# Side-chain swaps in a nanobody against a cupin-domain protein

The target was a cupin type-2 domain-containing protein, from a family with a β-barrel fold. The site lay across exposed strands and adjoining loops, where a 120-residue nanobody was modelled as the binder.

Target sequence: MATTARASVQHEDEQVRVTRWDFEPGARTGRHAHEYAYVVVPVVDGRISAIAPDGSVTESHLRAGESYARPAGAEHDVVNGGSSWLAFVEIELKGAPATATTPTPAPVPPGP

Starting nanobody: EVQLVESGGGLVQPGGSLTLSCAASGSISSFDYVAWYRQAPGKKRELVAGIFDNGGAYYMDSVKGRFTISRDNAKNSVYLQMNSLRAEDTAVYYCAALVFNGSRSGLNYWGQGTLVTVSS

Here is the predicted structure of the unmutated complex.
């Protein structure tokens, strides 16, 4: 019954990663952190619950085709709390490389 | 309005079992998600387990395999069966519920709590 949501990378380059997510009822992504800002494009109507490491939960009701964006930094496990199959496309925004007019010394020593 | 009342807390020896109950004044079928949280002295409140209206259960790693959450719509209640209890399970346990209100929603109803003490 408790299943893992299925991820399918549709496209990836230096600027974006596009992943389709499919959720049976009760399926979950597993805990993950968003390094990048991202856009969610629902494929069908549904509801998701995002569960943060501190246990807080936020529920959103999705409408097909009504996209929304979230900033980088969220850490959560996303669960289909609804009764129907759910899918959305997630578009991670990686940003552009620095231009040639911005010299970038290696200012960050080790320690991530 | 909606009230949640926990019961079943008490003193138990390590390795023992307890069942907590969360009774709702409104129908629990209207709740999208019901969860148990706990707060030990000097610690932040943490999620223990939750259950969605589709019956799917969610457990934190520290209790997985030892605790079971369930719901009984006929009795309008959610239960937490706690087995193999340890001293670190000592806390006040709170029932909380989420009812979606047409925007991005978090838990909007909380009980008063029930104390569980695990001590030899």
């Amino acid at each position: 019954m408790a299943t893992t949501a299925r991820a399918s990378v549709q496209h990836e380059d230096e600027q974006v990663r596009v992943t389709r997510w499919d959720f049976e009822p009760g399926a979950r992504t597993g805990r993950h952190a968003h390094e990048y800002a991202y856009v969610v494009v629902p494929v069908v109507d549904g509801r998701i619950s995002a569960i943060a490491p501190d246990g807080s939960v936020t529920e959103s009701h999705l409408r097909a085709g009504e996209s929304y964006a979230r900033p980088a930094g969220a850490e959560h496990d996303v669960v289909n709390g609804g009764s129907s199959w759910l899918a959305f496309v997630e578009i991670e925004l990686k940003g552009a490389p620095a231009t040639a007019t911005t010299p970038t010394p290696a200012p960050v020593p080790p320690g991530p | 309005e909606v009230q949640l009342v926990e019961s079943g807390g008490g003193l138990v020896q390590p390795g023992g079992s307890l069942t907590l109950s969360c009774a709702a004044s409104g129908s629990i079928s209207s709740f999208d998600y019901v969860a148990w949280y706990r707060q030990a002295p000097g610690k932040k409140r943490e999620l223990v387990a939750g259950i969605f209206d589709n019956g799917g259960a969610y457990y934190m790693d520290s209790v997985k395999g030892r605790f079971t959450i369930s719901r009984d719509n006929a009795k309008n209640s959610v239960y937490l069966q706690m087995n193999s209890l340890r001293a670190e399970d000592t806390a006040v346990y709170y029932c909380a519920a989420l009812v979606f209100n047409g925007s991005r929603s978090g838990l909007n109803y909380w009980g008063q709590g029930t104390l569980v003490t695990v001590s030899s």

All structures and outcomes were computed rather than measured, so every effect on binding is a prediction. Numbering is sequential along each chain and follows no antibody scheme. Each mutant was made from, and compared with, the baseline, meaning the best design at that point.

## Ser105His

Histidine replaced CDR3 Ser105, whose backbone hydrogen-bonded to that of target Glu59. Predicted affinity decreased sharply, and the mutant had no reliable placement on the target. A backbone bond needs no particular side chain, so the larger ring may have disturbed the loop's fit.

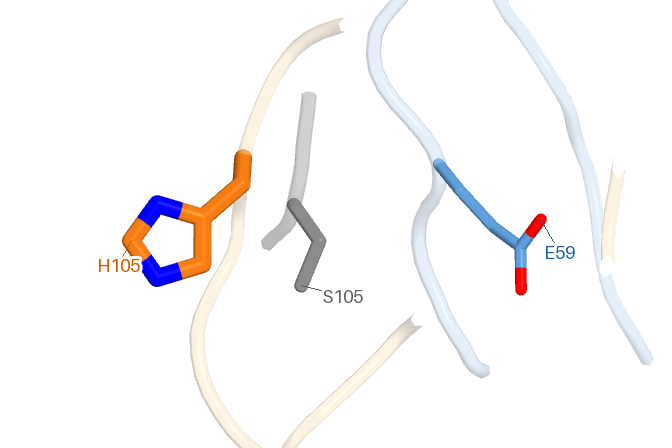
Ser105His beside target Glu59, with the old side chain gray, the new one orange and the target blue. Dashes in these pictures mark polar contacts in a single prediction; a bond that most other predictions lack is treated as absent in the text.

## Asp32Asn and Tyr58Phe

CDR1 Asp32 touched target Arg47 and Glu59, while CDR2 Tyr58 lay against target Arg28, Ile51 and Val79 and hydrogen-bonded to Asp77. Swapping them for asparagine and phenylalanine was predicted to be very damaging. No dependable complex emerged, and either the missing charge or the missing hydroxyl could have been responsible.

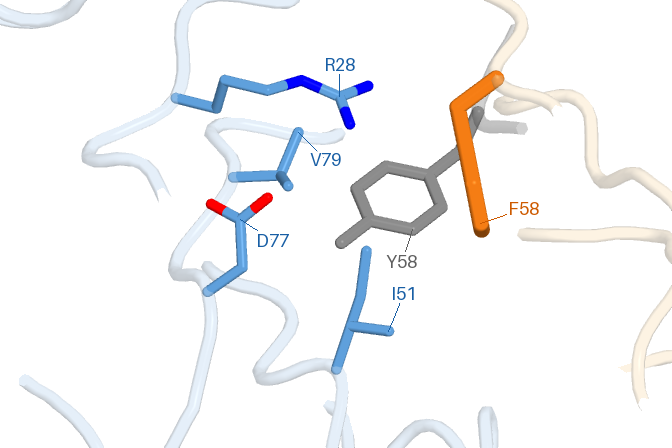
Tyr58Phe with target Arg28, Ile51, Asp77 and Val79.

## Phe52Tyr and Tyr58Phe

This mutant removed the same Tyr58 hydroxyl and added one to CDR2 Phe52, which rested on target Ser49, Val79 and Gly81. The modelled interface deteriorated severely, leaving the binding geometry uncertain. The shared Tyr58Phe swap cast suspicion on losing the bond to target Asp77, although it was never tested alone.

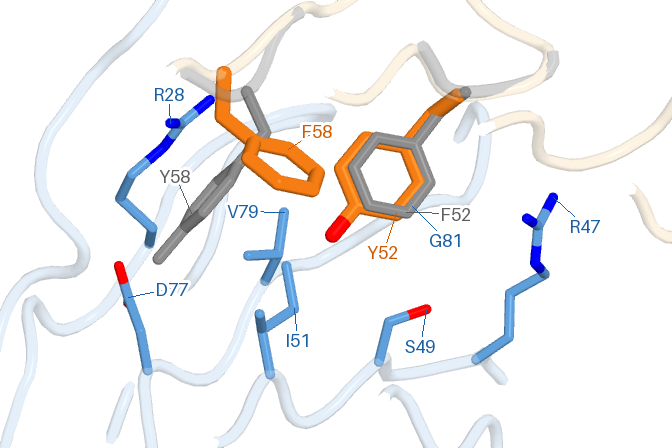
Phe52Tyr and Tyr58Phe laid onto the earlier pose, near target Ser49, Ile51, Asp77 and Val79.

## Val99Lys

Lysine replaced CDR3 Val99, which had no consistent target contact. Predicted affinity increased, and this became the baseline. The lysine made no lasting contact either, but binder Asn54 gained hydrogen bonds to the backbone of target Asn80 and Gly81. The benefit may have been indirect; the contacts did not reveal how it arose.

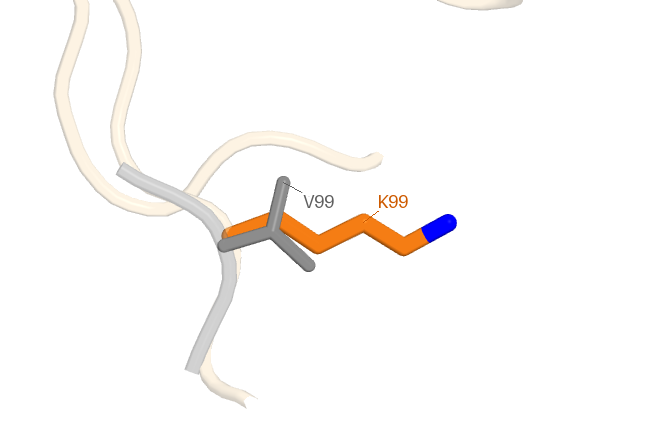
Val99Lys, with no target residue close enough to draw.

## Asn54Ser and Tyr58Ile

Serine replaced CDR2 Asn54, which bonded to the target backbone from Asn80 to Gly82, and isoleucine replaced Tyr58 on its patch around target Asp77. The pair was expected to reduce affinity. Ser54 bonded only to target Gly81, while Ile58 kept target Arg28 and Ile51 but lost Asp77 and Val79. Shorter reach at either position may have mattered.

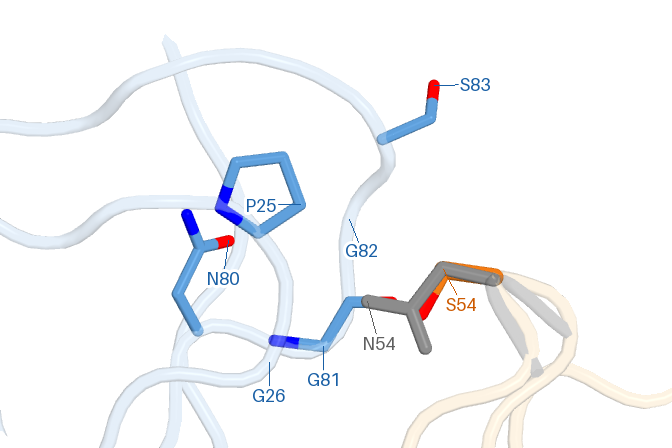
Asn54Ser with target Pro25, Gly26 and Asn80 through Ser83.

## Tyr58Ile

Here isoleucine alone replaced the tyrosine spanning target Arg28, Ile51, Asp77 and Val79. The swap was predicted to impair binding greatly, and no credible bound arrangement remained. Hydrophobicity was apparently no substitute for a broad ring tipped with a hydroxyl.

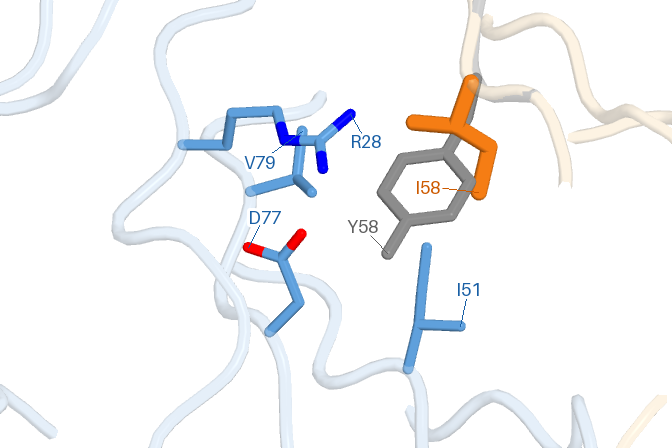
Tyr58Ile laid onto the earlier pose, with target Arg28, Ile51, Asp77 and Val79.

## Asp53Ser

CDR2 Asp53, which formed a salt bridge with target Arg47, became serine. A large decrease in predicted affinity followed, and the nanobody could not be placed with confidence. Neutral serine cannot form that bridge, suggesting that the charge pair anchored the loop.

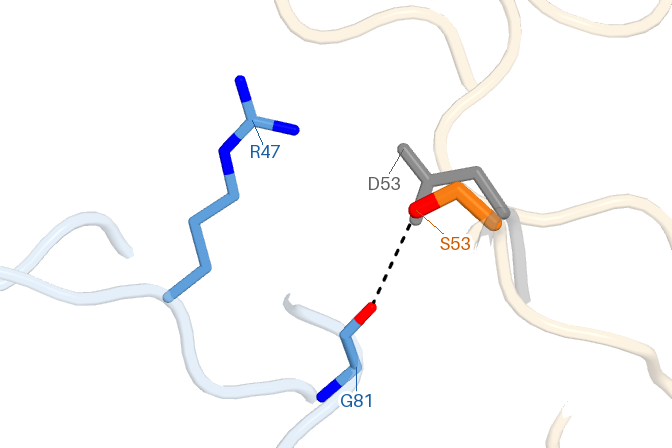
Asp53Ser with target Arg47 and Gly81.

## Leu98Asn

Asparagine replaced CDR3 Leu98, which leaned against target Glu59. The swap was predicted to be highly damaging and gave no trustworthy pose. Leucine probably supplied nonpolar packing, whereas an amide would be costly to bury without hydrogen-bond partners.

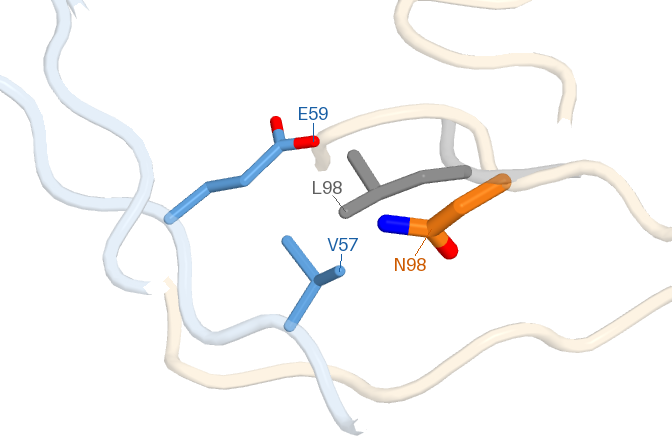
Leu98Asn with target Val57 and Glu59.

## Ser103Arg

CDR3 Ser103, which only grazed target Glu59, became arginine. This was predicted to be tolerated without benefit, so the baseline stood. Arg103 made a backbone hydrogen bond with target His61 and a salt bridge with Glu66, but repulsion from nearby target Arg63 may have offset them.

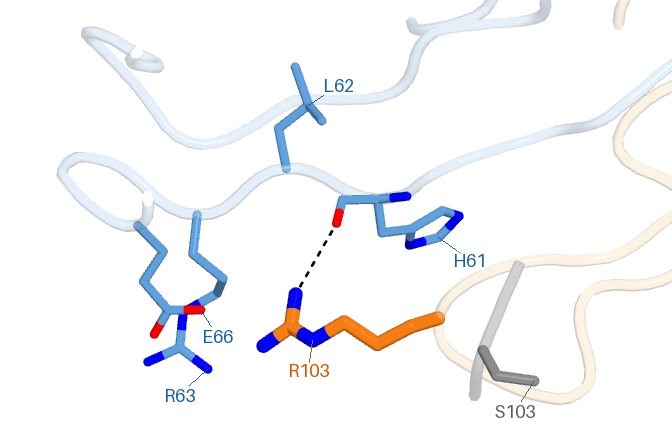
Ser103Arg with target His61, Leu62, Arg63 and Glu66.

## Tyr33Leu and Arg104Glu

Leucine replaced CDR1 Tyr33, which touched target Val57, and glutamate replaced CDR3 Arg104, which lay on target Thr58 near the like-charged Arg70. The modelled interface improved, and both swaps joined Val99Lys in the baseline.

Both packing contacts survived, and Glu104 added a hydrogen bond to target Ser60 and a salt bridge with Arg70. Turning repulsion into attraction was a plausible explanation, though neither swap was isolated.

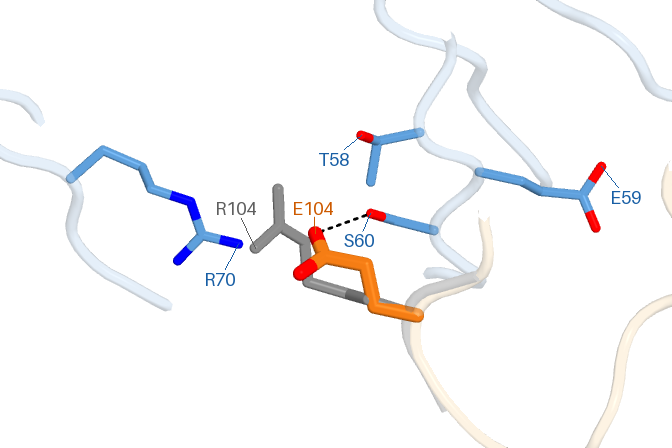
Arg104Glu with target Thr58, Glu59, Ser60 and Arg70.

## Tyr58Ile on the Leu33 and Glu104 baseline

Tyr58 still contacted target Arg28, Ile51, Asp77 and Val79 when it was swapped for isoleucine in this background. Predicted affinity decreased steeply. Ile58 reached only target Arg28 and Ile51, reinforcing the inference that the Asp77 and Val79 contacts mattered.

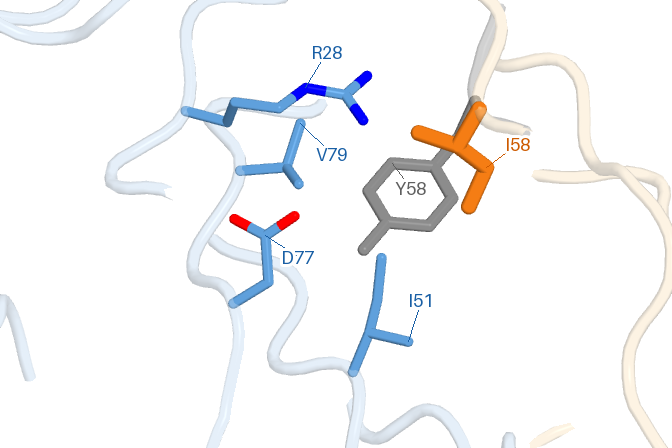
Tyr58Ile among target Arg28, Ile51, Asp77 and Val79.

## Asn54Ser and Ser103Arg

Serine replaced Asn54, now bonded to the target backbone only at Gly82, and arginine replaced Ser103, which brushed target Glu59. Together they were predicted to impair binding. Ser54 bonded to the backbone of target Gly81 and Gly82 and touched Ser83, while Arg103 lacked its earlier salt bridge. These contacts did not explain the decline.

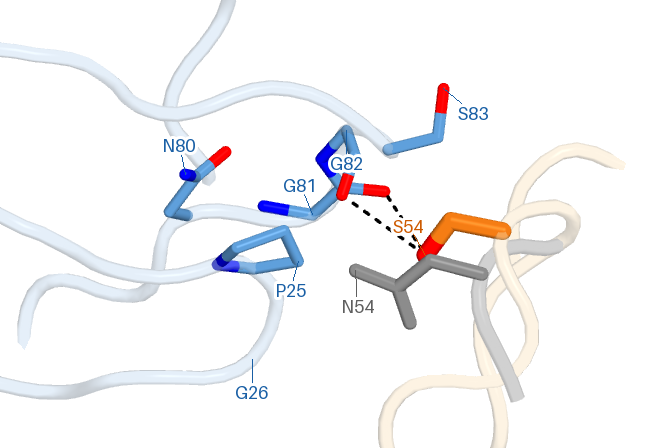
Asn54Ser beside target Gly81, Gly82 and Ser83.

## Gly106Lys

CDR3 Gly106, in marginal contact with target Val57, became lysine. Predicted affinity was essentially unchanged, and the swap was not kept. Lys106 hydrogen-bonded to target Thr58, perhaps gaining little over bonding to water.

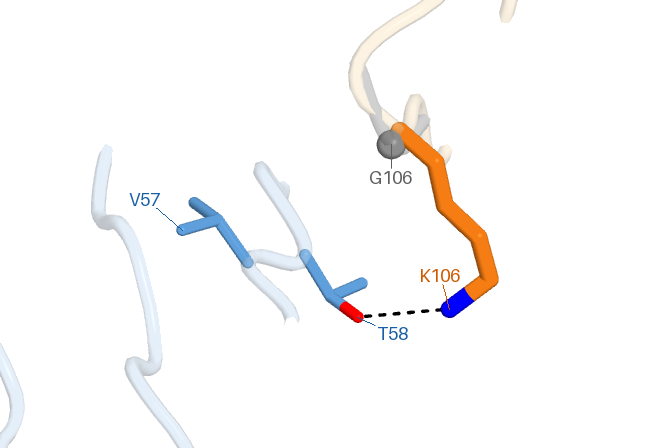
Gly106Lys with target Val57 and Thr58.

## Asn54His and Phe100Lys

Histidine replaced Asn54 at target Gly82, and lysine replaced CDR3 Phe100, which rested against target His61. The combination was expected to reduce affinity substantially. His54 touched target Gly82 and Ser83 without a hydrogen bond, and Lys100 brought positive charge near target Arg47. Binder Leu33 also lost target Val57, among other rearrangements. Both the repulsion and the missing bond could have contributed.

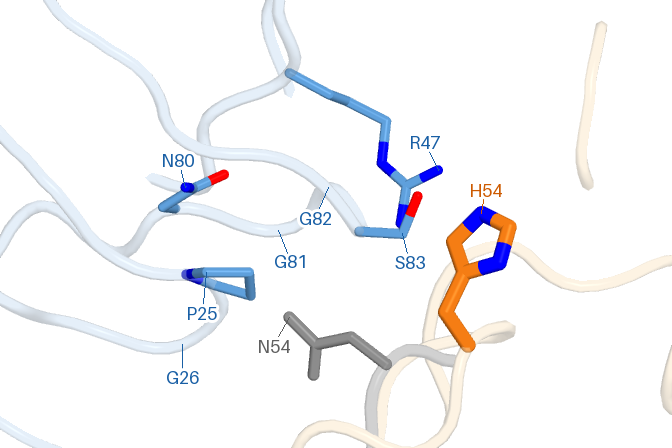
Asn54His with target Arg47 and Asn80 through Ser83.

## Asn54Ser and Gly56Ile

Asn54, bonded to target Gly82, became serine, while CDR2 Gly56, which had no persistent contact, became isoleucine. The pair was predicted to be advantageous and entered the baseline.

Ser54 bonded to the backbone of target Gly81, and Ile56 settled against target Pro25, Gly26 and Gly81. The pose shifted: target Arg28 gained a hydrogen bond to the backbone of binder Tyr59 and a salt bridge with binder Asp61, while binder Asp32 lost its packing and its backbone bond to target Arg47. Since earlier Asn54Ser combinations had fared worse, the new nonpolar packing seemed the likelier cause, but Gly56Ile was never tried alone.

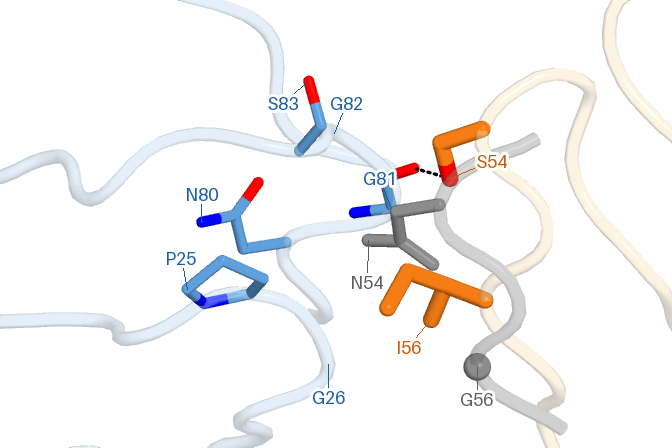
Asn54Ser and Gly56Ile with target Pro25, Gly26 and Asn80 through Ser83.

## Ser54Asp and Ser105Thr

Aspartate replaced Ser54, which contacted target Gly81 and Gly82, and threonine replaced Ser105, now just skimming target Thr58. The modelled interface deteriorated markedly. Neither new residue held a contact, and the pose moved, separating binder Ile56 from target Pro25 and Gly81, and binder Tyr59 from target Arg28. A carboxylate may have suited the target loop's backbone carbonyls poorly, or the branched threonine may have disturbed CDR3.

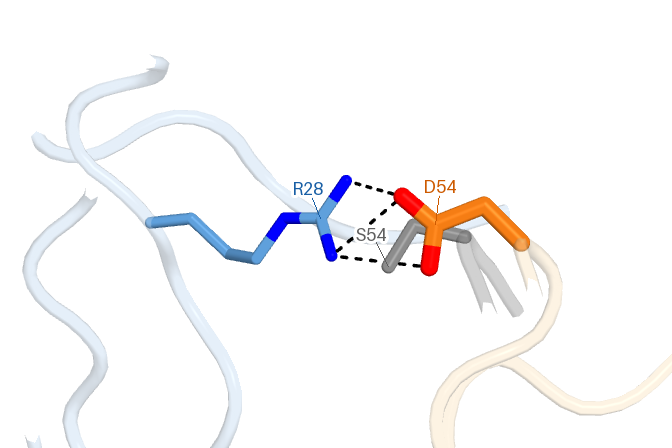
Ser54Asp with the old binder laid onto the new pose, showing target Arg28.

## Phe52Asn

Asparagine replaced the Phe52 ring covering target Ser49, Val79 and Gly81. Predicted affinity decreased by a wide margin. Asn52 touched target Arg47 and bonded to the Gly81 backbone, but binder Ser54 lost its contacts. The new polar bond apparently could not repay the lost aromatic packing.

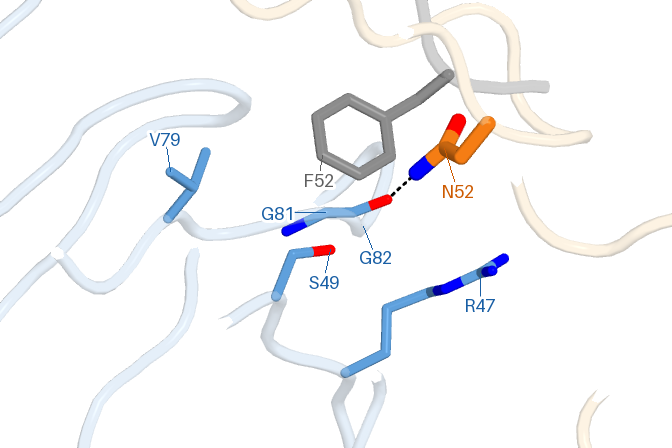
Phe52Asn with target Arg47, Ser49, Val79, Gly81 and Gly82.

## Tyr33Leu, Asn54Ser, Gly56Ile, Val99Lys and Arg104Glu together

The best design carried these swaps. Its interface was modelled with confidence, and its predicted affinity was far higher than at the start.

Final nanobody: EVQLVESGGGLVQPGGSLTLSCAASGSISSFDLVAWYRQAPGKKRELVAGIFDSGIAYYMDSVKGRFTISRDNAKNSVYLQMNSLRAEDTAVYYCAALKFNGSESGLNYWGQGTLVTVSS

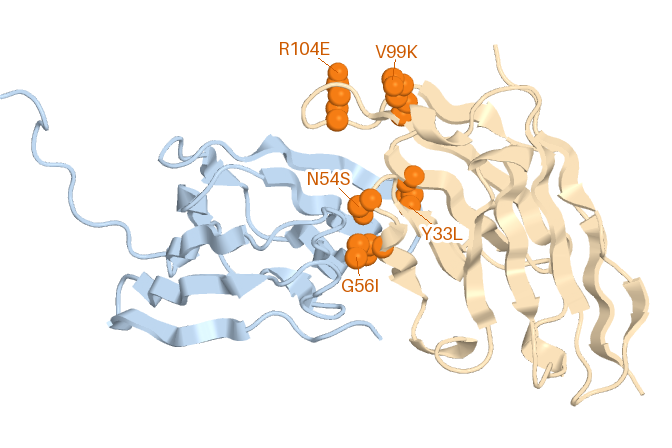
The final complex, with the target pale blue, the binder pale orange and the changed side chains as orange spheres.

The predictions favored an interface built on CDR2: phenylalanine at binder position 52 over target Ser49 and Val79, an acid at 53 facing target Arg47, and tyrosine at 58 reaching target Asp77. In CDR3 they favored nonpolar Leu98, small Ser105 and, for unclear reasons, Lys99. Other preferences emerged only in pairs. Small, polar Ser54 went with hydrophobic Ile56 against the target loops at Pro25 and Gly81, and Leu33 on target Val57 went with acidic Glu104 opposite target Arg70.

The predictions disfavored removing the CDR2 rings at 52 and 58, neutralizing Asp53, making position 98 polar or enlarging 105. Combined swaps also advised caution with histidine or aspartate at binder position 54 and positive charge near target Arg47. Extra polar contacts from binder positions 103 and 106 brought no predicted gain.